Target: DUF6538 domain-containing protein from Azospirillum (the sequence may be one domain of it), MSSYLKRKGDRMVFRRRIPQSLIARFGRSKLAISLGDLGPRAARAKARALAAQSDELFSMVSRNLHLSPPK
Starting nanobody, with residues numbered sequentially along the chain: QVQLVESGGGLVQAGGSLRLSCAASGFTFGNRLLWWYRQAPGKEREWVAAIHSALGFSWYADSVKGRFTISRDNAKNTVYLQMNSLKPEDTAVYYCNVVDRLSPNYDYSYWGQGTQVTVSA
Every structure and every change in binding described here was computed by a model that scores predicted interfaces; none was measured.

The first candidate carried three substitutions in the starting nanobody: L33I in CDR1, S58D in CDR2 and Y106Q in CDR3. Together they were predicted to be neutral, and the starting design remained the current lead. L33 had lain against the target's L57 and M60, and I33 did the same. Residue 58 bonded to the target's R28 through its own backbone, a bond that D58 kept. Residue 106 made only slight contact with the target's R63 in either form. The exchange of one nonpolar side chain for another of equal size probably explains why little changed at position 33.

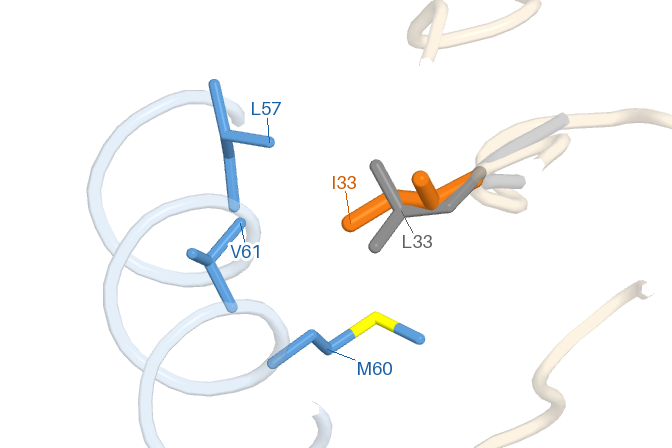
Close-up of L33I near target residues L57, M60 and V61, with the old side chain in gray, the new one in orange and the target in blue. The close-ups each come from a single predicted structure, whose polar contacts are dashed; the text follows the consensus of the predictions, so the two can differ.

The next candidate combined L55I and S58T, both in CDR2. Predicted affinity was essentially unchanged, so the lead stayed as it was. L55 had rested against the target's I33, Q53 and L57; I55 kept I33 and Q53 but exchanged L57 for L50. T58 preserved the backbone hydrogen bond to the target's R28. The likely reason for the neutral result is that residue 55 remained nonpolar and similar in size.

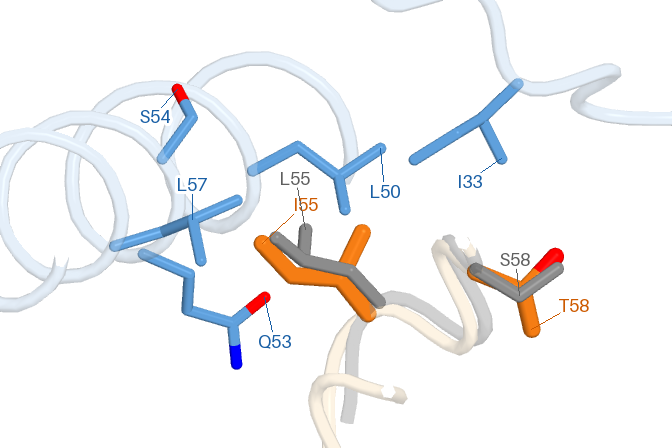
Close-up of L55I and S58T with target residues I33, L50, Q53, S54 and L57.

L33F in CDR1 was then paired with D107E in CDR3. The pair brought a large predicted loss and was not carried forward. In the lead, L33 sat against the target's L57 and M60, while D107 touched M60 and formed a salt bridge with the target's R63. The model could not place this candidate reliably, so its new contacts cannot be read. Phenylalanine is bulkier than leucine and may have fitted poorly beside L57 and M60, but D107E changed at the same time and the two effects cannot be separated.

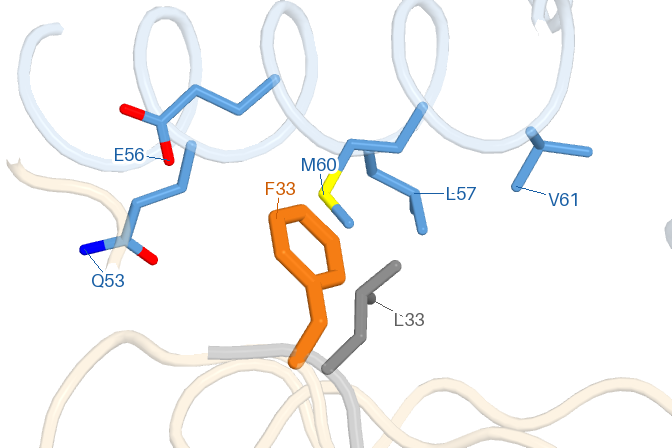
Close-up of L33F with target residues Q53, E56, L57, M60 and V61.

Four substitutions came next: L55P and S58T in CDR2, with Y106F and D107Y in CDR3. The set was predicted to weaken binding, and the lead was retained. Before the change, L55 covered the target's I33, Q53 and L57, S58 held R28 through its backbone, Y106 made slight contact with R63, and D107 paired with R63 and touched M60. No dependable placement was obtained for the new side chains. One plausible factor is that tyrosine at 107 lacks the negative charge that had paired with the target's R63, though no single substitution can be blamed.

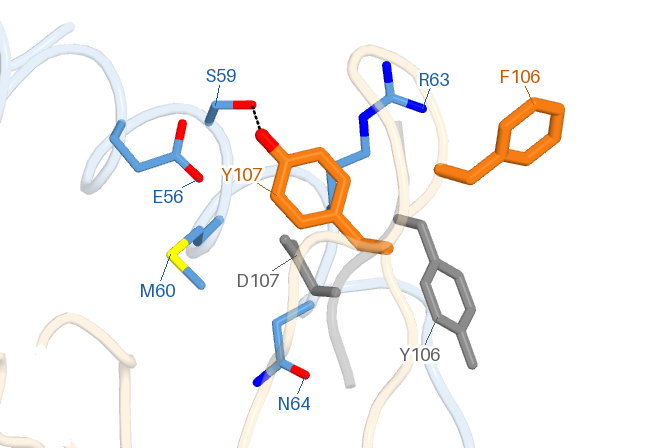
Close-up of D107Y and Y106F with target residues E56, S59, M60, R63 and N64.

Another four-part candidate joined L33I in CDR1, L55E in CDR2, and V99I and D100N in CDR3. It was predicted to be strongly harmful, leaving the lead in place. L33 had contacted the target's L57 and M60, L55 its I33, Q53 and L57, and V99 its M60, while D100 made only marginal contact with M60. Here too the modelled placement was too uncertain for a comparison of contacts. A charged glutamate at 55 would probably suit the nonpolar I33 and L57 badly, but the loss belongs to the whole set.

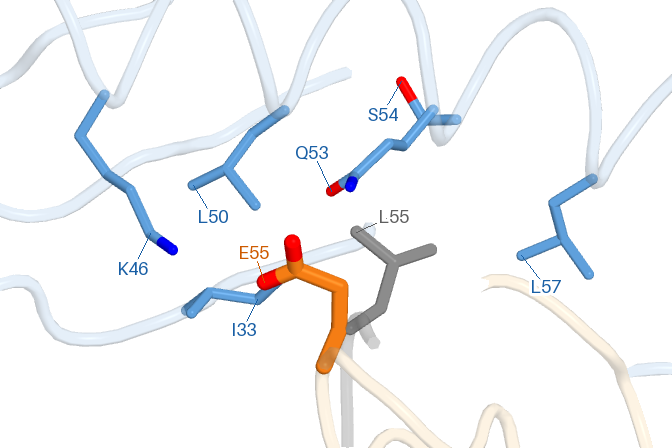
Close-up of L55E, laid onto the earlier design's pose, with target residues I33, K46, L50, Q53, S54 and L57.

The following candidate held H52Y in CDR2 and N105G in CDR3. Predicted affinity was higher, and this nanobody became the current lead. H52 had rested on the target's L57 alone; Y52 reached both L57 and M60. Residue 105 stayed at the edge of the interface, lightly touching the target's R63 before and after. Elsewhere, the binder's Y37 gained a hydrogen bond to the target's R25, while the backbone bond from S58 to R28 disappeared. The larger aromatic ring at 52 probably contributed by covering more nonpolar surface, although N105G was not tested separately.

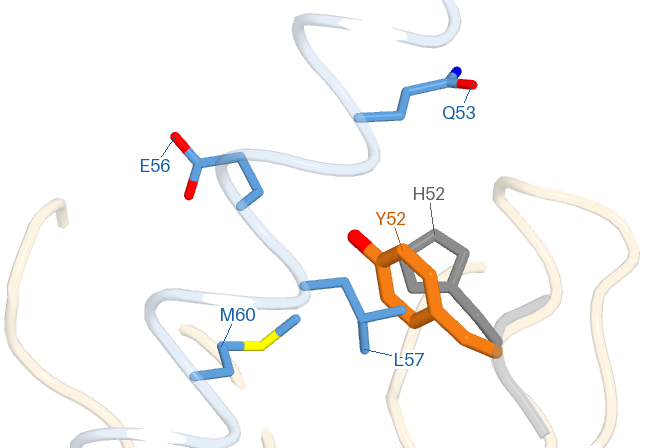
Close-up of H52Y with target residues Q53, E56, L57 and M60.

Two CDR2 substitutions, L55F and F57Y, were then joined by R101H in CDR3. The combination was predicted to be harmful and was set aside. F55 kept the contacts of L55 with the target's I33, L50, Q53 and L57 but no longer touched S54. Y57 gained a hydrogen bond to the target's R28 and contact with I33, while giving up F26. R101 had formed a salt bridge with the target's E56; H101 made only a hydrogen bond there. The weaker positive character of histidine may account for part of the loss, but the other two changes leave this uncertain.

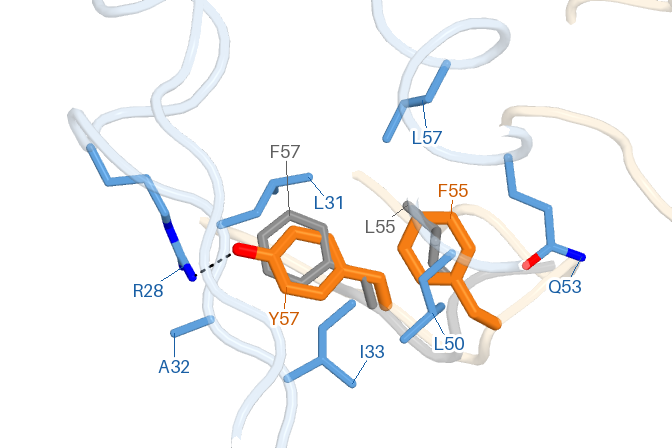
Close-up of L55F and F57Y with target residues R28, L31, A32, I33, L50, Q53 and L57.

W59Y in CDR2 and G105S in CDR3 formed the next candidate. A large drop in predicted affinity followed, and the lead was kept. W59 had bonded to the backbone of the target's R25 and lain against F26 and L57. Y59 touched R25 and F26 but made neither that hydrogen bond nor the L57 contact. S105 no longer had a lasting contact with the target, where G105 had brushed R63. The binder's W35 also moved off the target's R25 and V61, and Y37 lost its bond to R25. The smaller ring at 59 probably filled this region less well, with G105S a possible contributor.

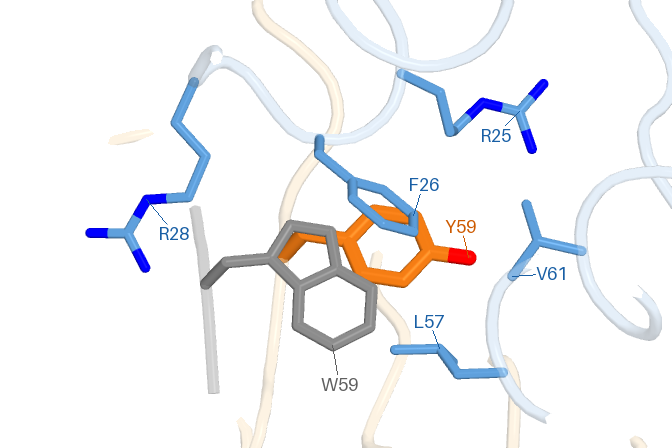
Close-up of W59Y with target residues R25, F26, R28, L57 and V61.

The next set comprised N31I in CDR1, L55I and F57Y in CDR2, and D100V in CDR3. These substitutions were predicted to strengthen binding, and all four passed into a new current lead. Residues 31 and 100 had no lasting contact with the target in either version. I55 kept the target's L50 and Q53 but released I33, S54 and L57. Y57 formed a hydrogen bond to the target's R28 and rested on L31 and I33. Beyond the substituted positions, the binder's R32 gained a salt bridge with the target's E56, and Y52 bonded to the backbone of Q53. These added polar contacts may have helped, but the gain cannot be assigned to any one substitution; F57Y had made the same R28 bond in a weaker-scoring candidate.

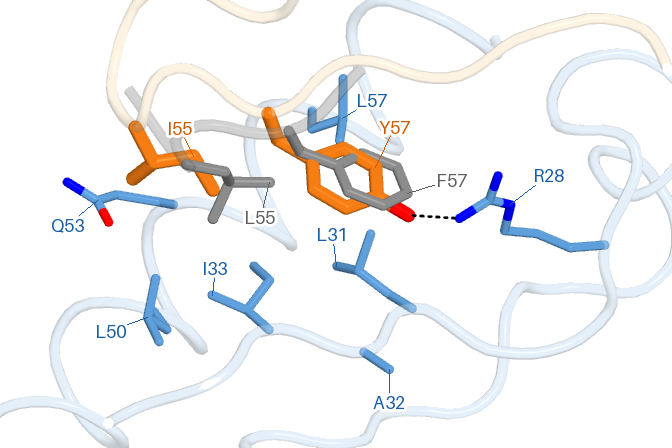
Close-up of L55I and F57Y with target residues R28, L31, A32, I33, L50, Q53 and L57.

L33I and L34V, neighbors in CDR1, were combined next. The pair was predicted to be harmless but brought no improvement, so the lead did not change. L33 had touched only the target's M60, whereas I33 lay against L57, M60 and V61. Residue 34 had no lasting target contact before or after. Against the extra contacts at 33, the binder's R32 lost its salt bridge with the target's E56. That exchange of nonpolar contact for a charge pair may explain the even result.

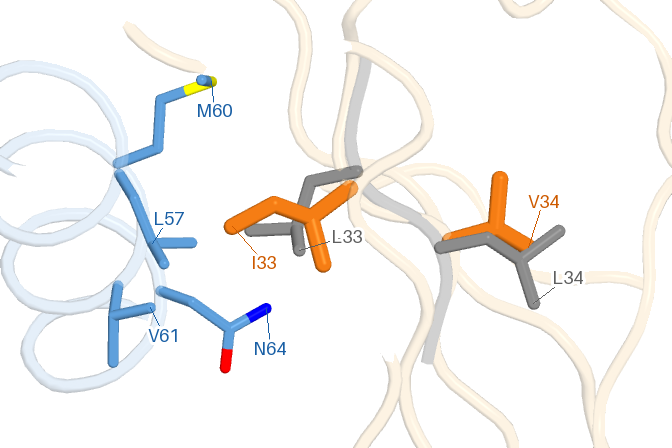
Close-up of L33I and L34V with target residues L57, M60, V61 and N64.

A broader set placed L33T and W35L in CDR1, I55M in CDR2 and R101K in CDR3. Predicted affinity was far lower, and the lead was left unaltered. The original L33 touched the target's M60, W35 covered R25 and V61, I55 lay on L50 and Q53, and R101 paired with E56. The replacements could not be positioned with confidence. Leucine at 35 is smaller than tryptophan and has no aromatic ring, so reduced cover over R25 and V61 is a reasonable suspect, but not an isolated cause.

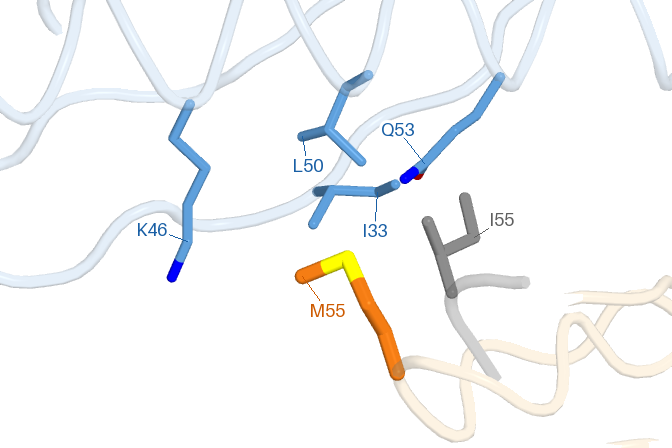
Close-up of I55M with target residues I33, K46, L50 and Q53.

Y52N in CDR2 was accompanied by V99T in CDR3. A predicted loss resulted, and neither substitution was retained. Y52 had made hydrogen bonds to the target's E56 and the backbone of Q53, along with contacts to Q53 and L57; N52 kept only L57. T99 still touched the target's M60, as V99 had. The binder's Y37 also lost its bond to the target's R25, and W47 its bond to the backbone of A24. The loss of the large aromatic side chain at 52 is the likeliest explanation, although V99T may have added to it.

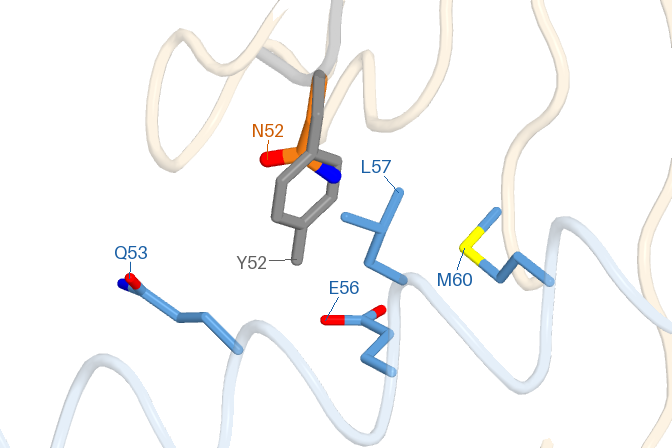
Close-up of Y52N with target residues Q53, E56, L57 and M60.

The next candidate contained L33G in CDR1, I55L in CDR2, and N97S and D107E in CDR3. It was predicted to weaken binding severely, and the lead remained in place. G33 had no lasting contact with the target, where L33 had touched M60. L55 retained Q53 but not L50. S97 gained a hydrogen bond to the target's R25, and E107 kept the salt bridge with R63 while adding contacts to M60 and N64. The whole binder shifted on the target, however, and W47 lost its contacts with A24 and R25. Glycine's lack of a side chain to fill the space at 33 may have mattered, but the other changes prevent a firm assignment.

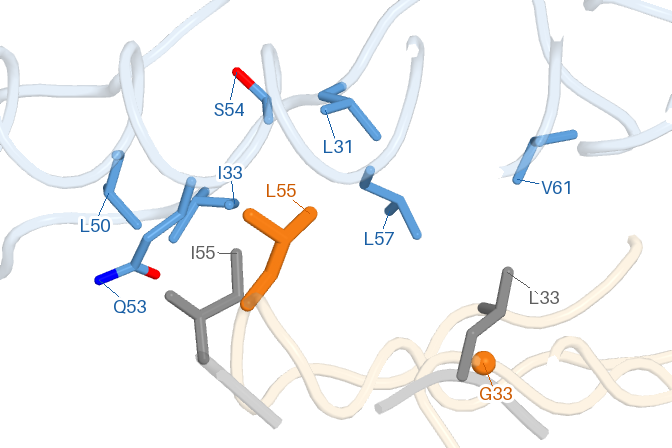
Close-up of I55L and L33G with target residues L31, I33, L50, Q53, S54, L57 and V61.

L33I in CDR1, S58T in CDR2 and V99I in CDR3 were then introduced together. The predicted loss was large, and none was carried forward. At the substituted positions the contacts looked favorable: I33 touched the target's L57 as well as M60, and I99 added N64 to M60. Residue 58 had no lasting contact in either version. Farther away, the binder's W47 lost its contacts with the target's A24 and R25, and Y52 its hydrogen bond to E56. These losses fit the direction of the result, but nothing in the contacts shows why such mild substitutions would cause them.

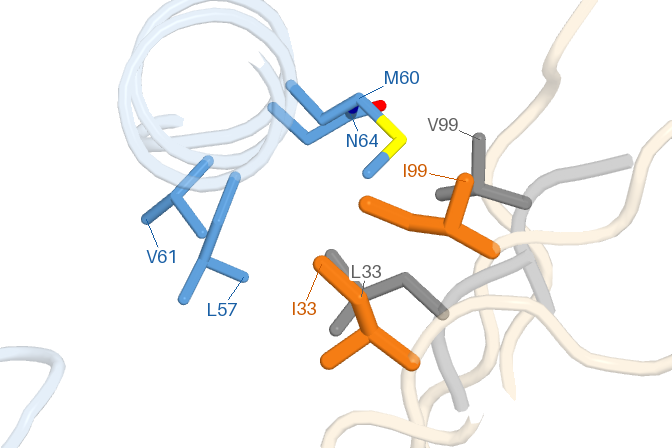
Close-up of L33I and V99I with target residues L57, M60, V61 and N64.

A54P in CDR2 was combined with V99I and R101K in CDR3. The group was predicted to be helpful, and it became the current lead. P54 stayed at the margin, lightly touching the target's Q53 and E56 where A54 had touched only Q53. I99 moved from the target's M60 to N64. K101 preserved the salt bridge with E56, and the binder's D107 gained a hydrogen bond to N64. Lysine's positive charge suits the acidic E56 as arginine's did, which would explain why R101K was tolerated; the source of the gain itself is not isolated.

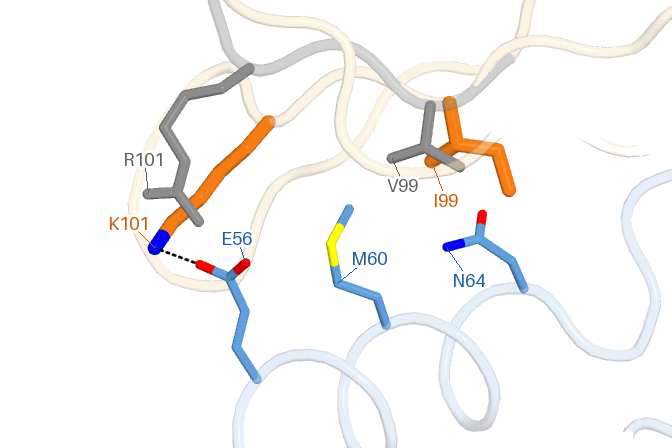
Close-up of V99I and R101K with target residues E56, M60 and N64.

L33I in CDR1 returned, this time with S109N in CDR3. Predicted affinity rose again, and both substitutions entered the current lead. L33 had made only light contact with the target's L57 and V61, while I33 settled firmly against L57. N109 remained against the target's L67, as S109 had been, and the binder's Y37 also came to rest on L67. The fuller nonpolar contacts may have contributed, but the share of each substitution is unknown.

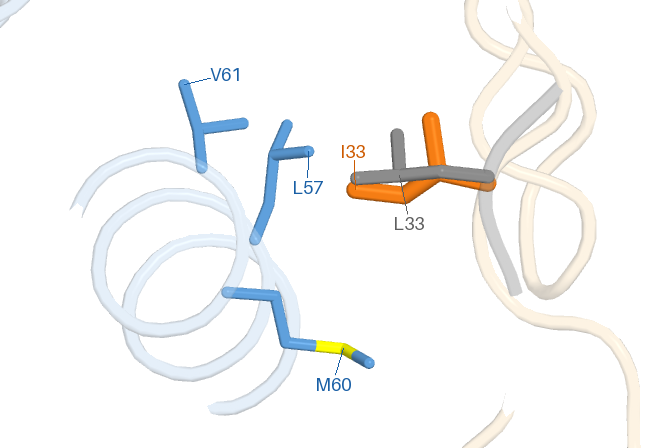
Close-up of L33I with target residues L57, M60 and V61.

I33G in CDR1 and G105N in CDR3 made up the next candidate. This pair was predicted to be strongly harmful, and the lead was kept. I33 had lain against the target's L57; G33 made only slight contact with M60. Residue 105 touched the target's R63 lightly in both versions. The binder's W35 left the target's R25, Y37 lost its hydrogen bond to that residue, and W47 lost its bond to the backbone of A24. The missing nonpolar side chain at 33 is the likelier cause, although G105N was present too.

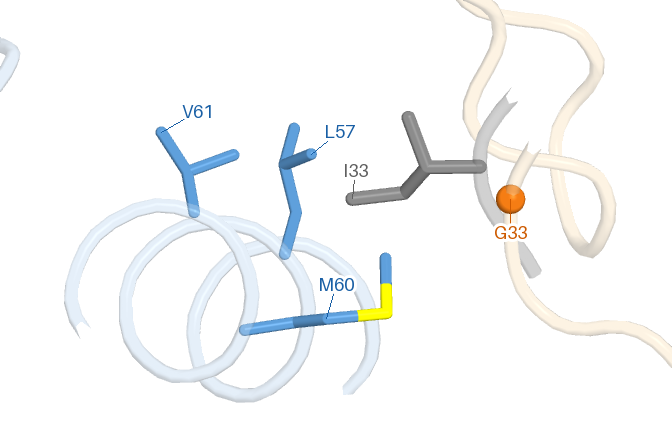
Close-up of I33G with target residues L57, M60 and V61.

The best design overall was therefore the candidate that introduced L33I and S109N, with a large predicted gain over the starting nanobody: QVQLVESGGGLVQAGGSLRLSCAASGFTFGIRILWWYRQAPGKEREWVAAIYSPIGYSWYADSVKGRFTISRDNAKNTVYLQMNSLKPEDTAVYYCNVIVKLSPGYDYNYWGQGTQVTVSA

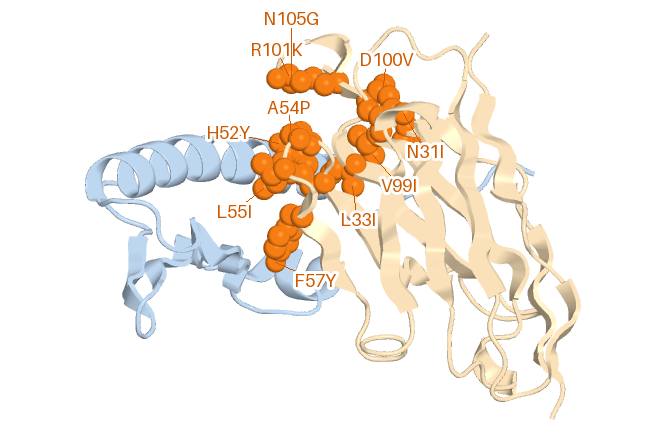
The whole final complex, with the target in pale blue, the binder in pale orange and the side chains that differ from the start as orange spheres.

Taken together, the predictions favor a binder that matches a nonpolar target surface with large or branched side chains and places charges opposite the target's charged residues. Around the target's R25, F26 and L57, tryptophan at binder position 59 was favored over tyrosine. W35 and W47 also covered this region; W47 was never substituted, and W35 only within a larger set. At position 52, tyrosine was favored over histidine and asparagine, as it can both cover L57 and bond to Q53 and E56.

Position 33 appears to need a medium-sized nonpolar side chain facing the target's L57 and M60. Leucine and isoleucine were often interchangeable, though isoleucine also occurred in strongly weakened sets. Glycine, threonine and phenylalanine appeared only in such sets. Position 55 likewise favored leucine or isoleucine near L50 and Q53, while proline, glutamate, phenylalanine and methionine all accompanied predicted losses. Tyrosine at 57 can bond to R28, but its own effect is unresolved.

For charge, the predictions favor a lysine or arginine at 101 facing the target's E56, and an aspartate at 107 facing R63. Glutamate at 107 could keep that salt bridge, yet both sets containing it were much weaker. The main things to avoid are lost bulk at 33, 52 and 59, a charge at 55, and the loss of the charged partners at 101 and 107. Since nearly all of these substitutions were made in combination, each preference remains an inference.